Side-chain substitutions in a minibinder against a Brevundimonas metalloproteinase inhibitor

The starting design was a 74-residue helical minibinder, modelled against a tissue inhibitor of metalloproteinase from Brevundimonas. All structures and binding effects described here came from building and evaluating interfaces by computer, not from measurement.

Target sequence: MFQAAVLAISLGLAAPAGPACACTCLPPDPADQVDEADVIFVGRVERVVRVGQAGGRPISATVFRIERSLKGDVGTWTAVRHQSGDSSLCGMQFDRDREHVVFARRAEGRLYAQACSRDWLPLERYEAELIKLQTR

Starting binder sequence: GMTLAEFVRRLGGSPEDFPADTTVPPSVLAALPDLVKDPEELREARDIAFFFLDGDDPEVRRVAQEVLEKLAAQ

Folding the sequences together gives this model.
Amino acid sequence: MFQAAVLAISLGLAAPAGPACACTCLPPDPADQVDEADVIFVGRVERVVRVGQAGGRPISATVFRIERSLKGDVGTWTAVRHQSGDSSLCGMQFDRDREHVVFARRAEGRLYAQACSRDWLPLERYEAELIKLQTR
Amino acid sequence: GMTLAEFVRRLGGSPEDFPADTTVPPSVLAALPDLVKDPEELREARDIAFFFLDGDDPEVRRVAQEVLEKLAAQ
Repeated sequence: MFQAAVLAISLGLAAPAGPACACTCLPPDPADQVDEADVIFVGRVERVVRVGQAGGRPISATVFRIERSLKGDVGTWTAVRHQSGDSSLCGMQFDRDREHVVFARRAEGRLYAQACSRDWLPLERYEAELIKLQTR
Repeated sequence: GMTLAEFVRRLGGSPEDFPADTTVPPSVLAALPDLVKDPEELREARDIAFFFLDGDDPEVRRVAQEVLEKLAAQ
């Protein structure tokens, strides 16, 4: 009697591991964004290249034409990998119609951007934080 | 010499269709600007170079950058 009830409770109710989460981002502290990024640039989207999947999540590489390098070394065109797909699952897409300030981390020679570390603020705010880091 | 169409065919078709692990020798990629004859081929060559900006090999990524700079000068 209660052995069957125990099994149903412990196994059935724990099964929805990994429900689709709404991706809710709090804008990060701009000083932390600037400090933690390996590369920061102002750029426009040139092309999106589909890379495939990592850990069952779709990954794309967005190629930017660089207008300004703010931190780190980048070429005139720079590819940045990011999770793609639905924004409700933390998918990230860049607008083709505007400049972006991009915050990227380097791993194994590639650049990666995370959905919550986007340009929430005007460029001038990030420039001010970079000046503070350069004068410390 | 090799045409852009031959180059693309050896890679497995157009850049939209390249498998994610497509590779190219850096010296072969470096020759890509020399294969471009008209504006349509320029656009295709840029798309090939954009694909290799995310390649696995650091030397391929570096050469892709150089190719894009050469194509932009045309």

The binder laid its third and fourth helices across the target's strands. Its Phe50, Leu53, Leu68 and Ala72 gathered around target Trp77, with Phe50 and Leu53 also reaching target Val63. On one flank, binder Arg46 and Asp47 formed salt bridges with target Glu46 and Arg47, respectively. On the other, binder Asp54 and Asp56 met target Arg110 in a loop. Each variant was made from, and compared with, the best design so far, called the template.

1. L4F and R10K altered the binder's first helix, where neither Leu4 nor Arg10 had a steady contact with the target. The predicted effect was positive, and the variant became the template. The new residues also stayed clear of the target, so the contacts did not explain the gain.

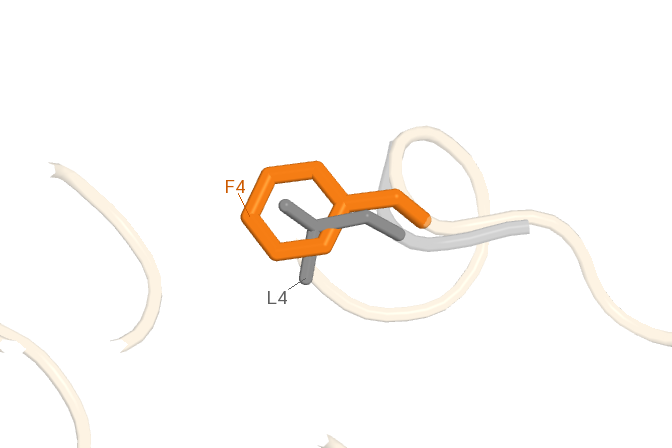
The L4F site, with no target residue near enough to draw; close-ups show old side chains in gray, new ones in orange and target residues in blue. Only one of the repeated predictions is pictured each time, with dashes for its possible hydrogen bonds; the text goes by what most predictions agree on, which may be fewer bonds.

2. D47E lengthened the third-helix aspartate paired with target Arg47, while L68E replaced a fourth-helix leucine resting on target Trp77. The model judged this variant far less likely to bind and could not place it reliably. A carboxylate probably suited the indole ring poorly, although the two substitutions were not separated.

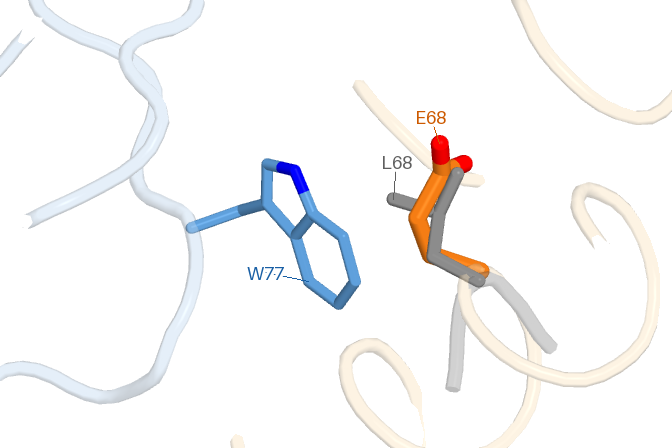
L68E beside target Trp77.

3. A20D changed a binder loop alanine touching target Val51, and L68D changed the leucine on target Trp77. The calculation strongly disfavored the pair, and no dependable binding mode emerged. Both substitutions put charge where a nonpolar contact had been, so either might have been costly.

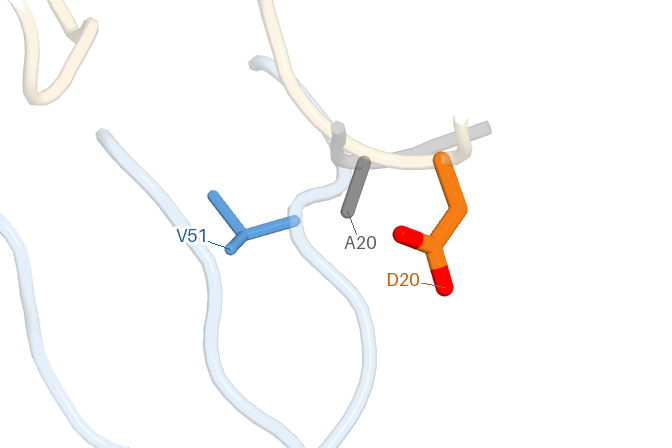
A20D near target Val51, with the variant superimposed on the template's pose.

4. D47E was next combined with L68M, at the binder positions facing target Arg47 and Trp77, respectively. Affinity was expected to fall. Glu47 kept the salt bridge and Met68 still lay against the tryptophan, so the contacts offered no clear explanation. Longer, more flexible side chains may have made the same interactions less well.

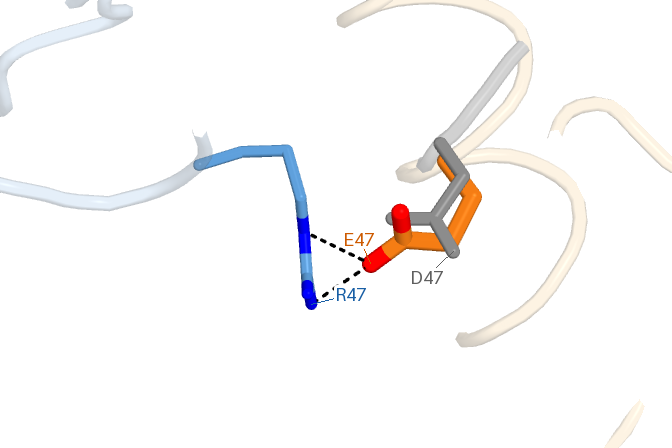
D47E opposite target Arg47.

5. R61G removed a fourth-helix arginine lying near the like charge of target Arg110, and L68I reshaped the leucine on target Trp77. The predicted effect was negative. Ile68 retained its contact and Gly61 made no steady one, but binder Asp54 and Gly55 lost their backbone hydrogen bonds to target Arg110, and binder Ala72 left Trp77. Glycine and β-branched isoleucine both favor helices less than the residues they replaced, which may have loosened this region.

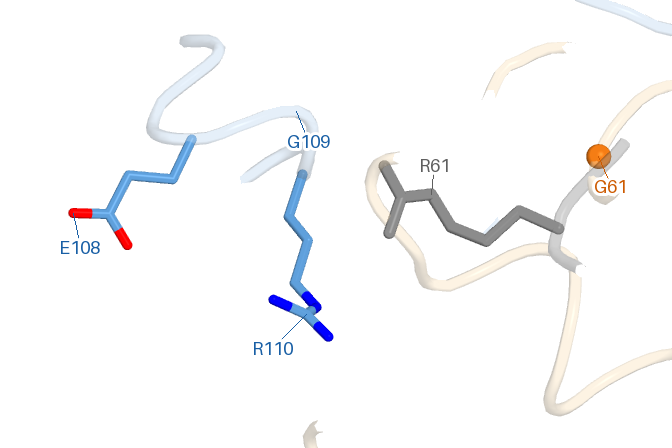
R61G beside target Glu108, Gly109 and Arg110.

6. L53I and L68F replaced two binder leucines on target Trp77, of which Leu53, in the third helix, also touched target Val63. The variant was expected to reduce affinity sharply, and its placement was uncertain. Both new residues were hydrophobic, suggesting that shape also mattered in this cluster.

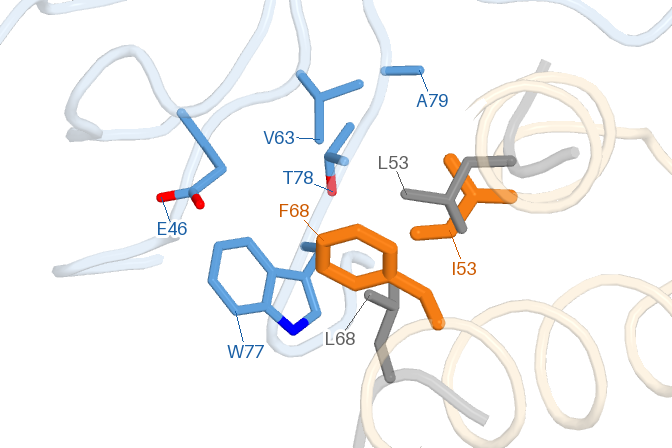
L53I and L68F around target Val63 and Trp77.

7. D54N neutralized a third-helix aspartate that lay against target Ala61 and formed salt bridges with target Arg81 and Arg110. E69D shortened a fourth-helix glutamate that only grazed target Thr76 and Trp77. Binding became much less likely, by the model, which found no trustworthy pose. Losing the charge between the arginines was the more plausible cause, though D54N was not tested alone.

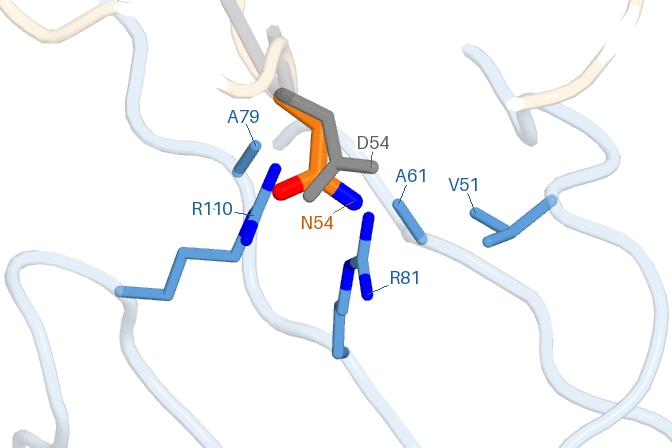
D54N near target Ala61, Arg81 and Arg110, overlaid on the template's pose.

8. L53I alone changed the binder leucine lying on target Val63 and Trp77. The calculation disfavored it. Ile53 kept both partners, and binder Asp54 gained a contact with target Ala79. However, binder Ala20, Asp47 and Phe51 lost their packing on target Val51, Arg47 and Val49, respectively, and binder Arg46 approached the like-charged target Arg47. Moving the branch nearer the backbone apparently shifted how the binder sat.

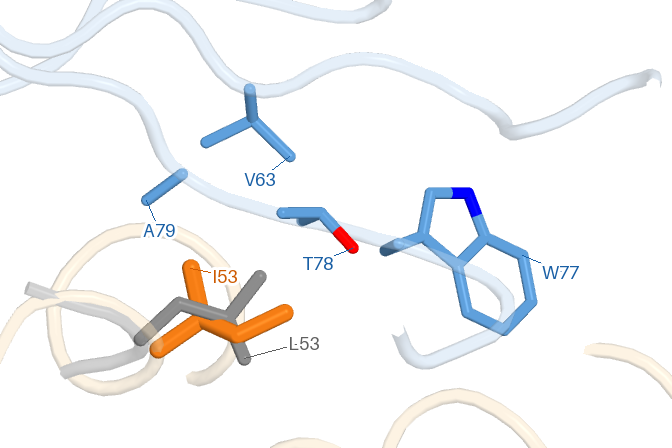
L53I against target Val63, Trp77, Thr78 and Ala79.

9. F50L shrank the third-helix phenylalanine spanning target Glu46, Arg47, Val63 and Trp77, while L53E charged its neighbor on Val63 and Trp77. The predicted effect was strongly negative, with no reliable arrangement of the complex. The pair probably reduced coverage of the hydrophobic patch while forcing a carboxylate against it.

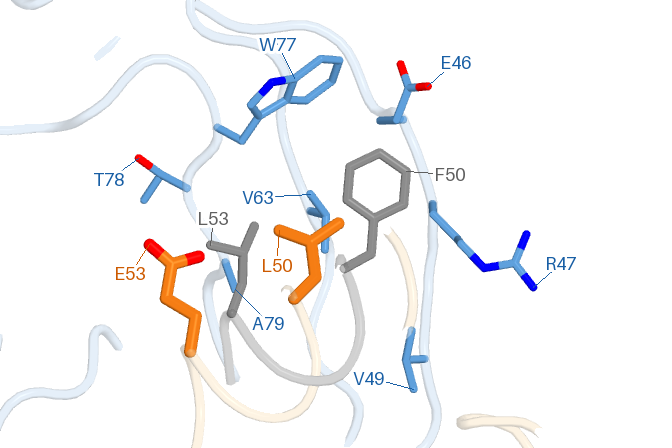
F50L and L53E facing target Glu46, Arg47, Val63 and Trp77.

10. D47K reversed the binder charge paired with target Arg47, and F50Y added a hydroxyl to the ring reaching target Val63 and Trp77. A large loss of affinity was expected, and the model did not settle on a pose. Lysine may have repelled the arginine, or the hydroxyl may have lacked room or a partner.

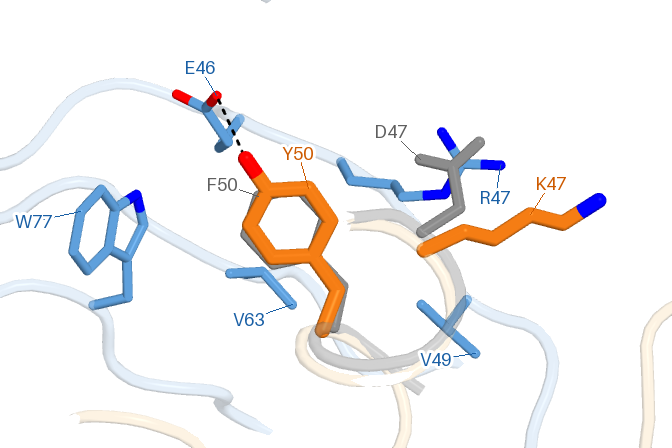
D47K and F50Y near target Glu46, Arg47, Val63 and Trp77.

11. F18L changed a binder loop residue with no steady target contact, and D47V replaced the aspartate paired with target Arg47. This variant was more likely to bind, by the model, and became the template. Val47 packed on the arginine without a salt bridge, Leu18 stayed off the target, and binder Ala20 and Ala72 lost their contacts. The ion pair thus appeared dispensable, perhaps because valine could cover the arginine's aliphatic stem, but Leu18 may have contributed indirectly.

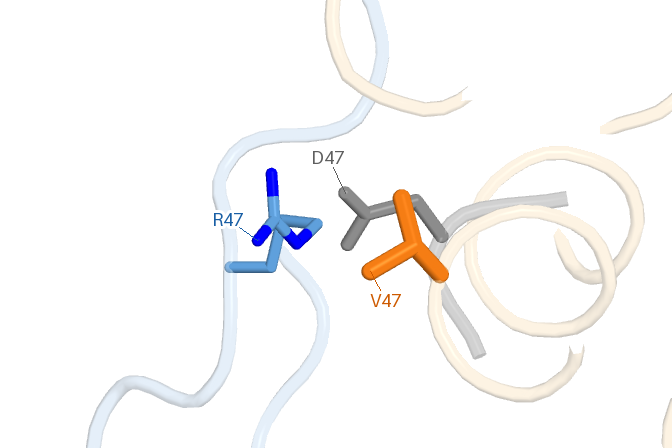
D47V beside target Arg47.

12. G55W put a large ring on the binder loop glycine that made a backbone hydrogen bond with target Arg110. The substitution was expected to reduce affinity. Trp55 kept that bond but gained no steady packing partner. The turn between the helices may have been better served by glycine's conformational freedom.

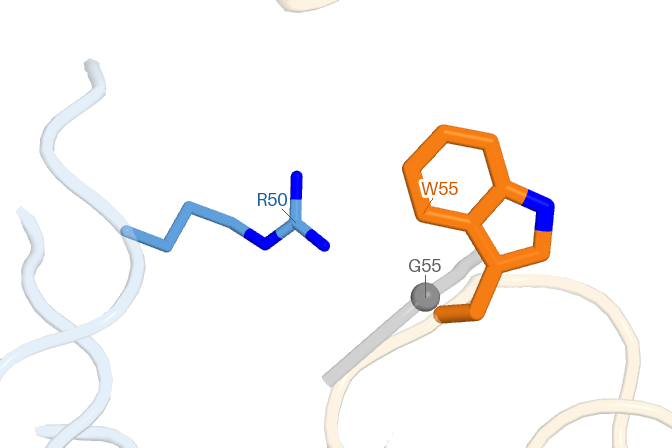
G55W near target Arg50.

13. F51D replaced a third-helix phenylalanine that, in this template, lay against target Arg50. It was heavily disfavored by the calculation. Asp51 formed no salt bridge with the arginine and merely brushed target Val49. A broad ring, able to lie along an arginine side chain, seemed more useful here than an opposite charge.

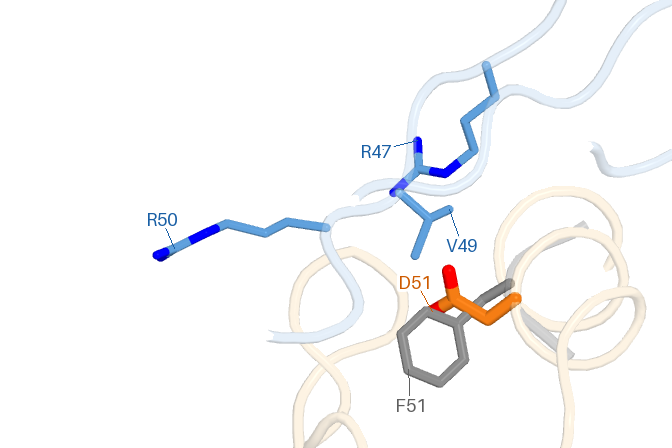
F51D among target Arg47, Val49 and Arg50.

14. R46K and F51K placed lysines in the third helix, where Arg46 had paired with target Glu46 and Phe51 had covered target Arg50. The model rated binding far less likely. Neither lysine held a steady contact. Losing the ring could have been enough, as in variant 13, so the cost of R46K remained unknown.

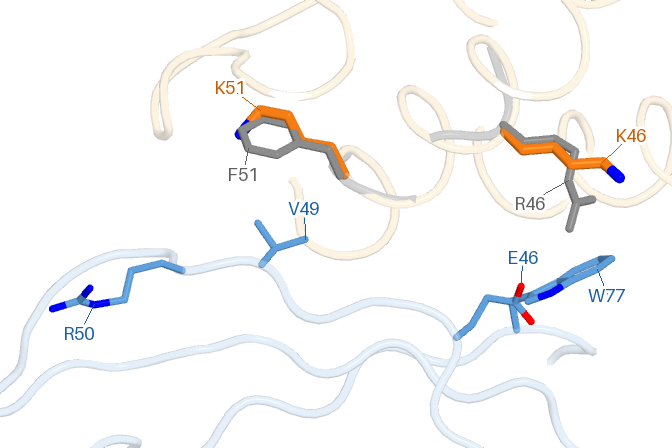
R46K and F51K with target Glu46, Val49, Arg50 and Trp77.

15. R46F exchanged the binder arginine paired with target Glu46 for an aromatic residue. The substitution was expected to enhance affinity and was carried into the template. Phe46 packed on target Trp77, binder Ala72 returned to that ring, and binder Ala20 now touched target Arg50. Enclosing the tryptophan more fully was apparently worth more than the salt bridge.

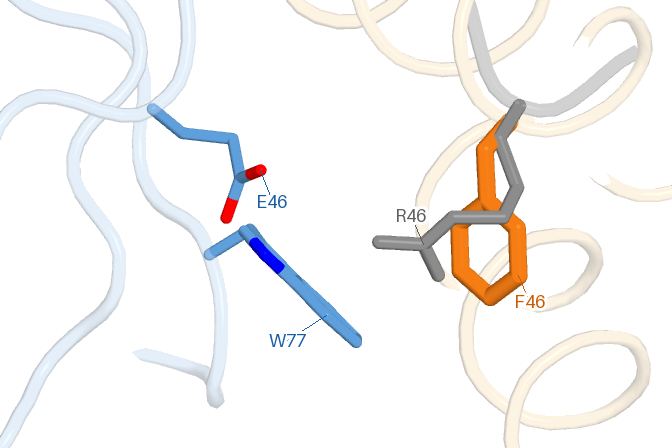
R46F with target Glu46 and Trp77.

16. E16H changed a binder loop glutamate that scarcely reached target Arg47, and R61L replaced the binder arginine near target Arg110. The predicted effect was strongly negative, and the binder's position was left uncertain. As in variant 5, removing the like charge brought no net benefit, although E16H may have shared responsibility.

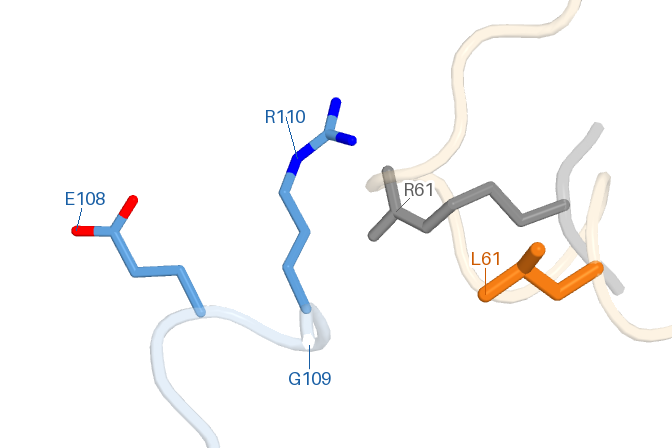
R61L near target Glu108, Gly109 and Arg110, superimposed on the template's pose.

17. E16D shortened the same loop glutamate at the edge of target Arg47, while D56L replaced the binder loop aspartate paired with target Arg110. The calculation disfavored the variant by a wide margin and yielded no credible pose. Leucine could not form the salt bridge, making D56L the likelier cause, though it was not isolated.

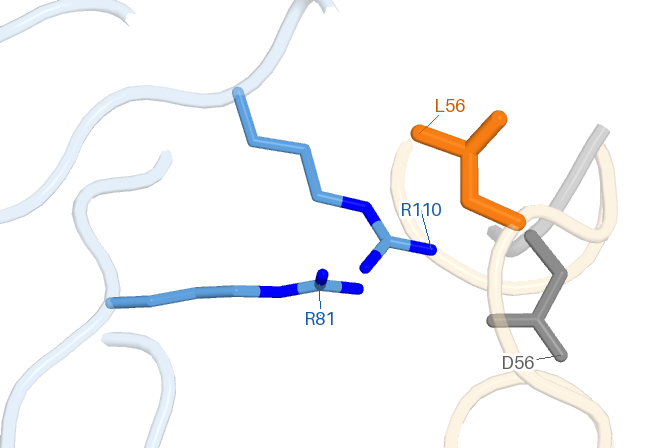
D56L beside target Arg81 and Arg110.

18. R61W alone replaced the binder arginine close to target Arg110. Affinity was expected to drop steeply, and the variant could not be positioned with confidence. Every variant lacking Arg61 had fared worse, which the contacts did not explain. The arginine may have supported the binder's own acidic turn.

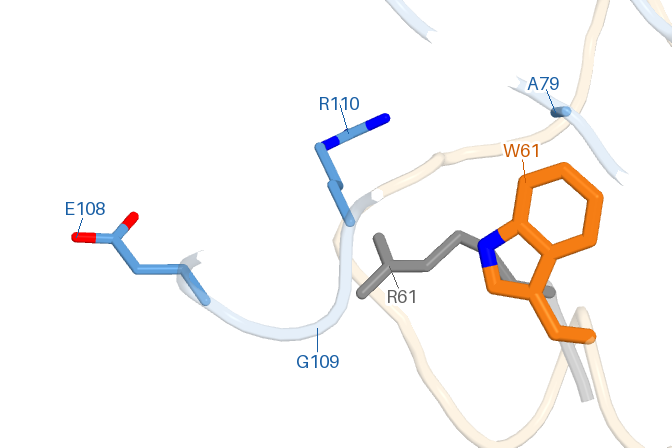
R61W near target Ala79, Glu108, Gly109 and Arg110, overlaid on the template's pose.

19. V47A and F51M trimmed the third-helix residues lying on target Arg47 and Arg50, respectively. The variant was much less likely to bind, by the model. Ala47 hardly reached Arg47, Met51 only skimmed target Val49, and binder Asp54 lost its packing and backbone hydrogen bond with target Arg50. Nonpolar character alone seemed insufficient without the bulk and shape to cover these arginines.

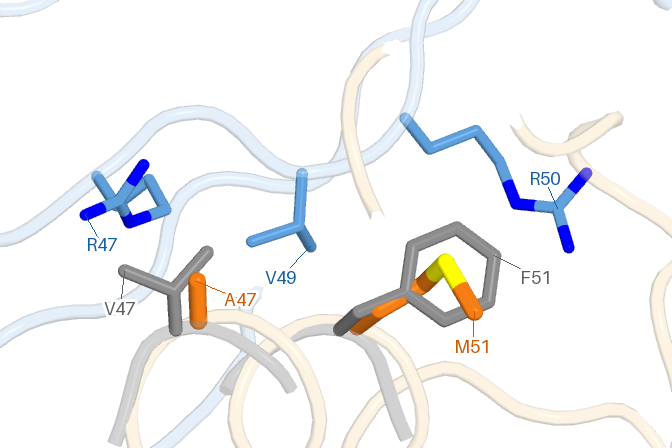
V47A and F51M facing target Arg47, Val49 and Arg50.

The best design overall was variant 15, which carried L4F, R10K, F18L, R46F and D47V. Its interface was modelled with confidence, and it was predicted to be far more likely to bind than the starting design.

Final binder sequence: GMTFAEFVRKLGGSPEDLPADTTVPPSVLAALPDLVKDPEELREAFVIAFFFLDGDDPEVRRVAQEVLEKLAAQ

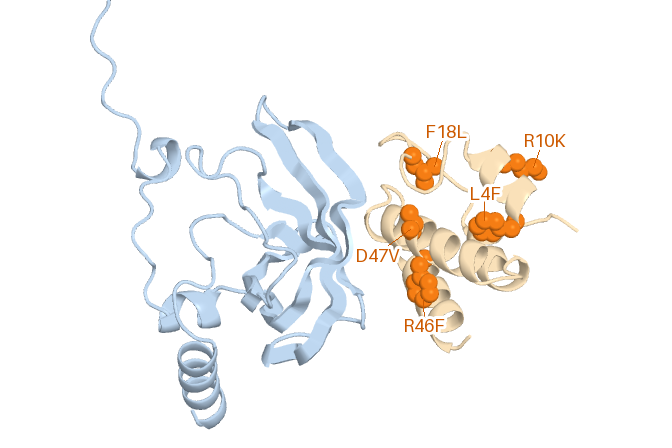
The final complex, with the target in pale blue, the binder in pale orange and side chains differing from the start as orange spheres.

The predictions favored, first, a closely fitted hydrophobic cover for target Trp77 and Val63, supplied by binder Phe46, Phe50, Leu53, Leu68 and Ala72, with binder Gln65 hydrogen-bonded to the Trp77 backbone. Single substitutions supported phenylalanine over arginine at position 46 and leucine over isoleucine at 53. Evidence for Phe50 and Leu68 came only from paired substitutions, all disfavored.

The target's arginines appeared to need two different treatments. Target Arg47 and Arg50 were well served by packing from binder Val47 and Phe51. Carboxylates served at the end of the third helix, where binder Asp54 paired with target Arg50, Arg81 and Arg110, and binder Asp56 with Arg110. The predictions also favored keeping binder Gly55 and Arg61, despite the latter's nearby like charge. They weighed against charged residues at binder positions 51, 53 and 68, against bulky hydrophobes at 55 and 61, and against removing the charges at 54 and 56.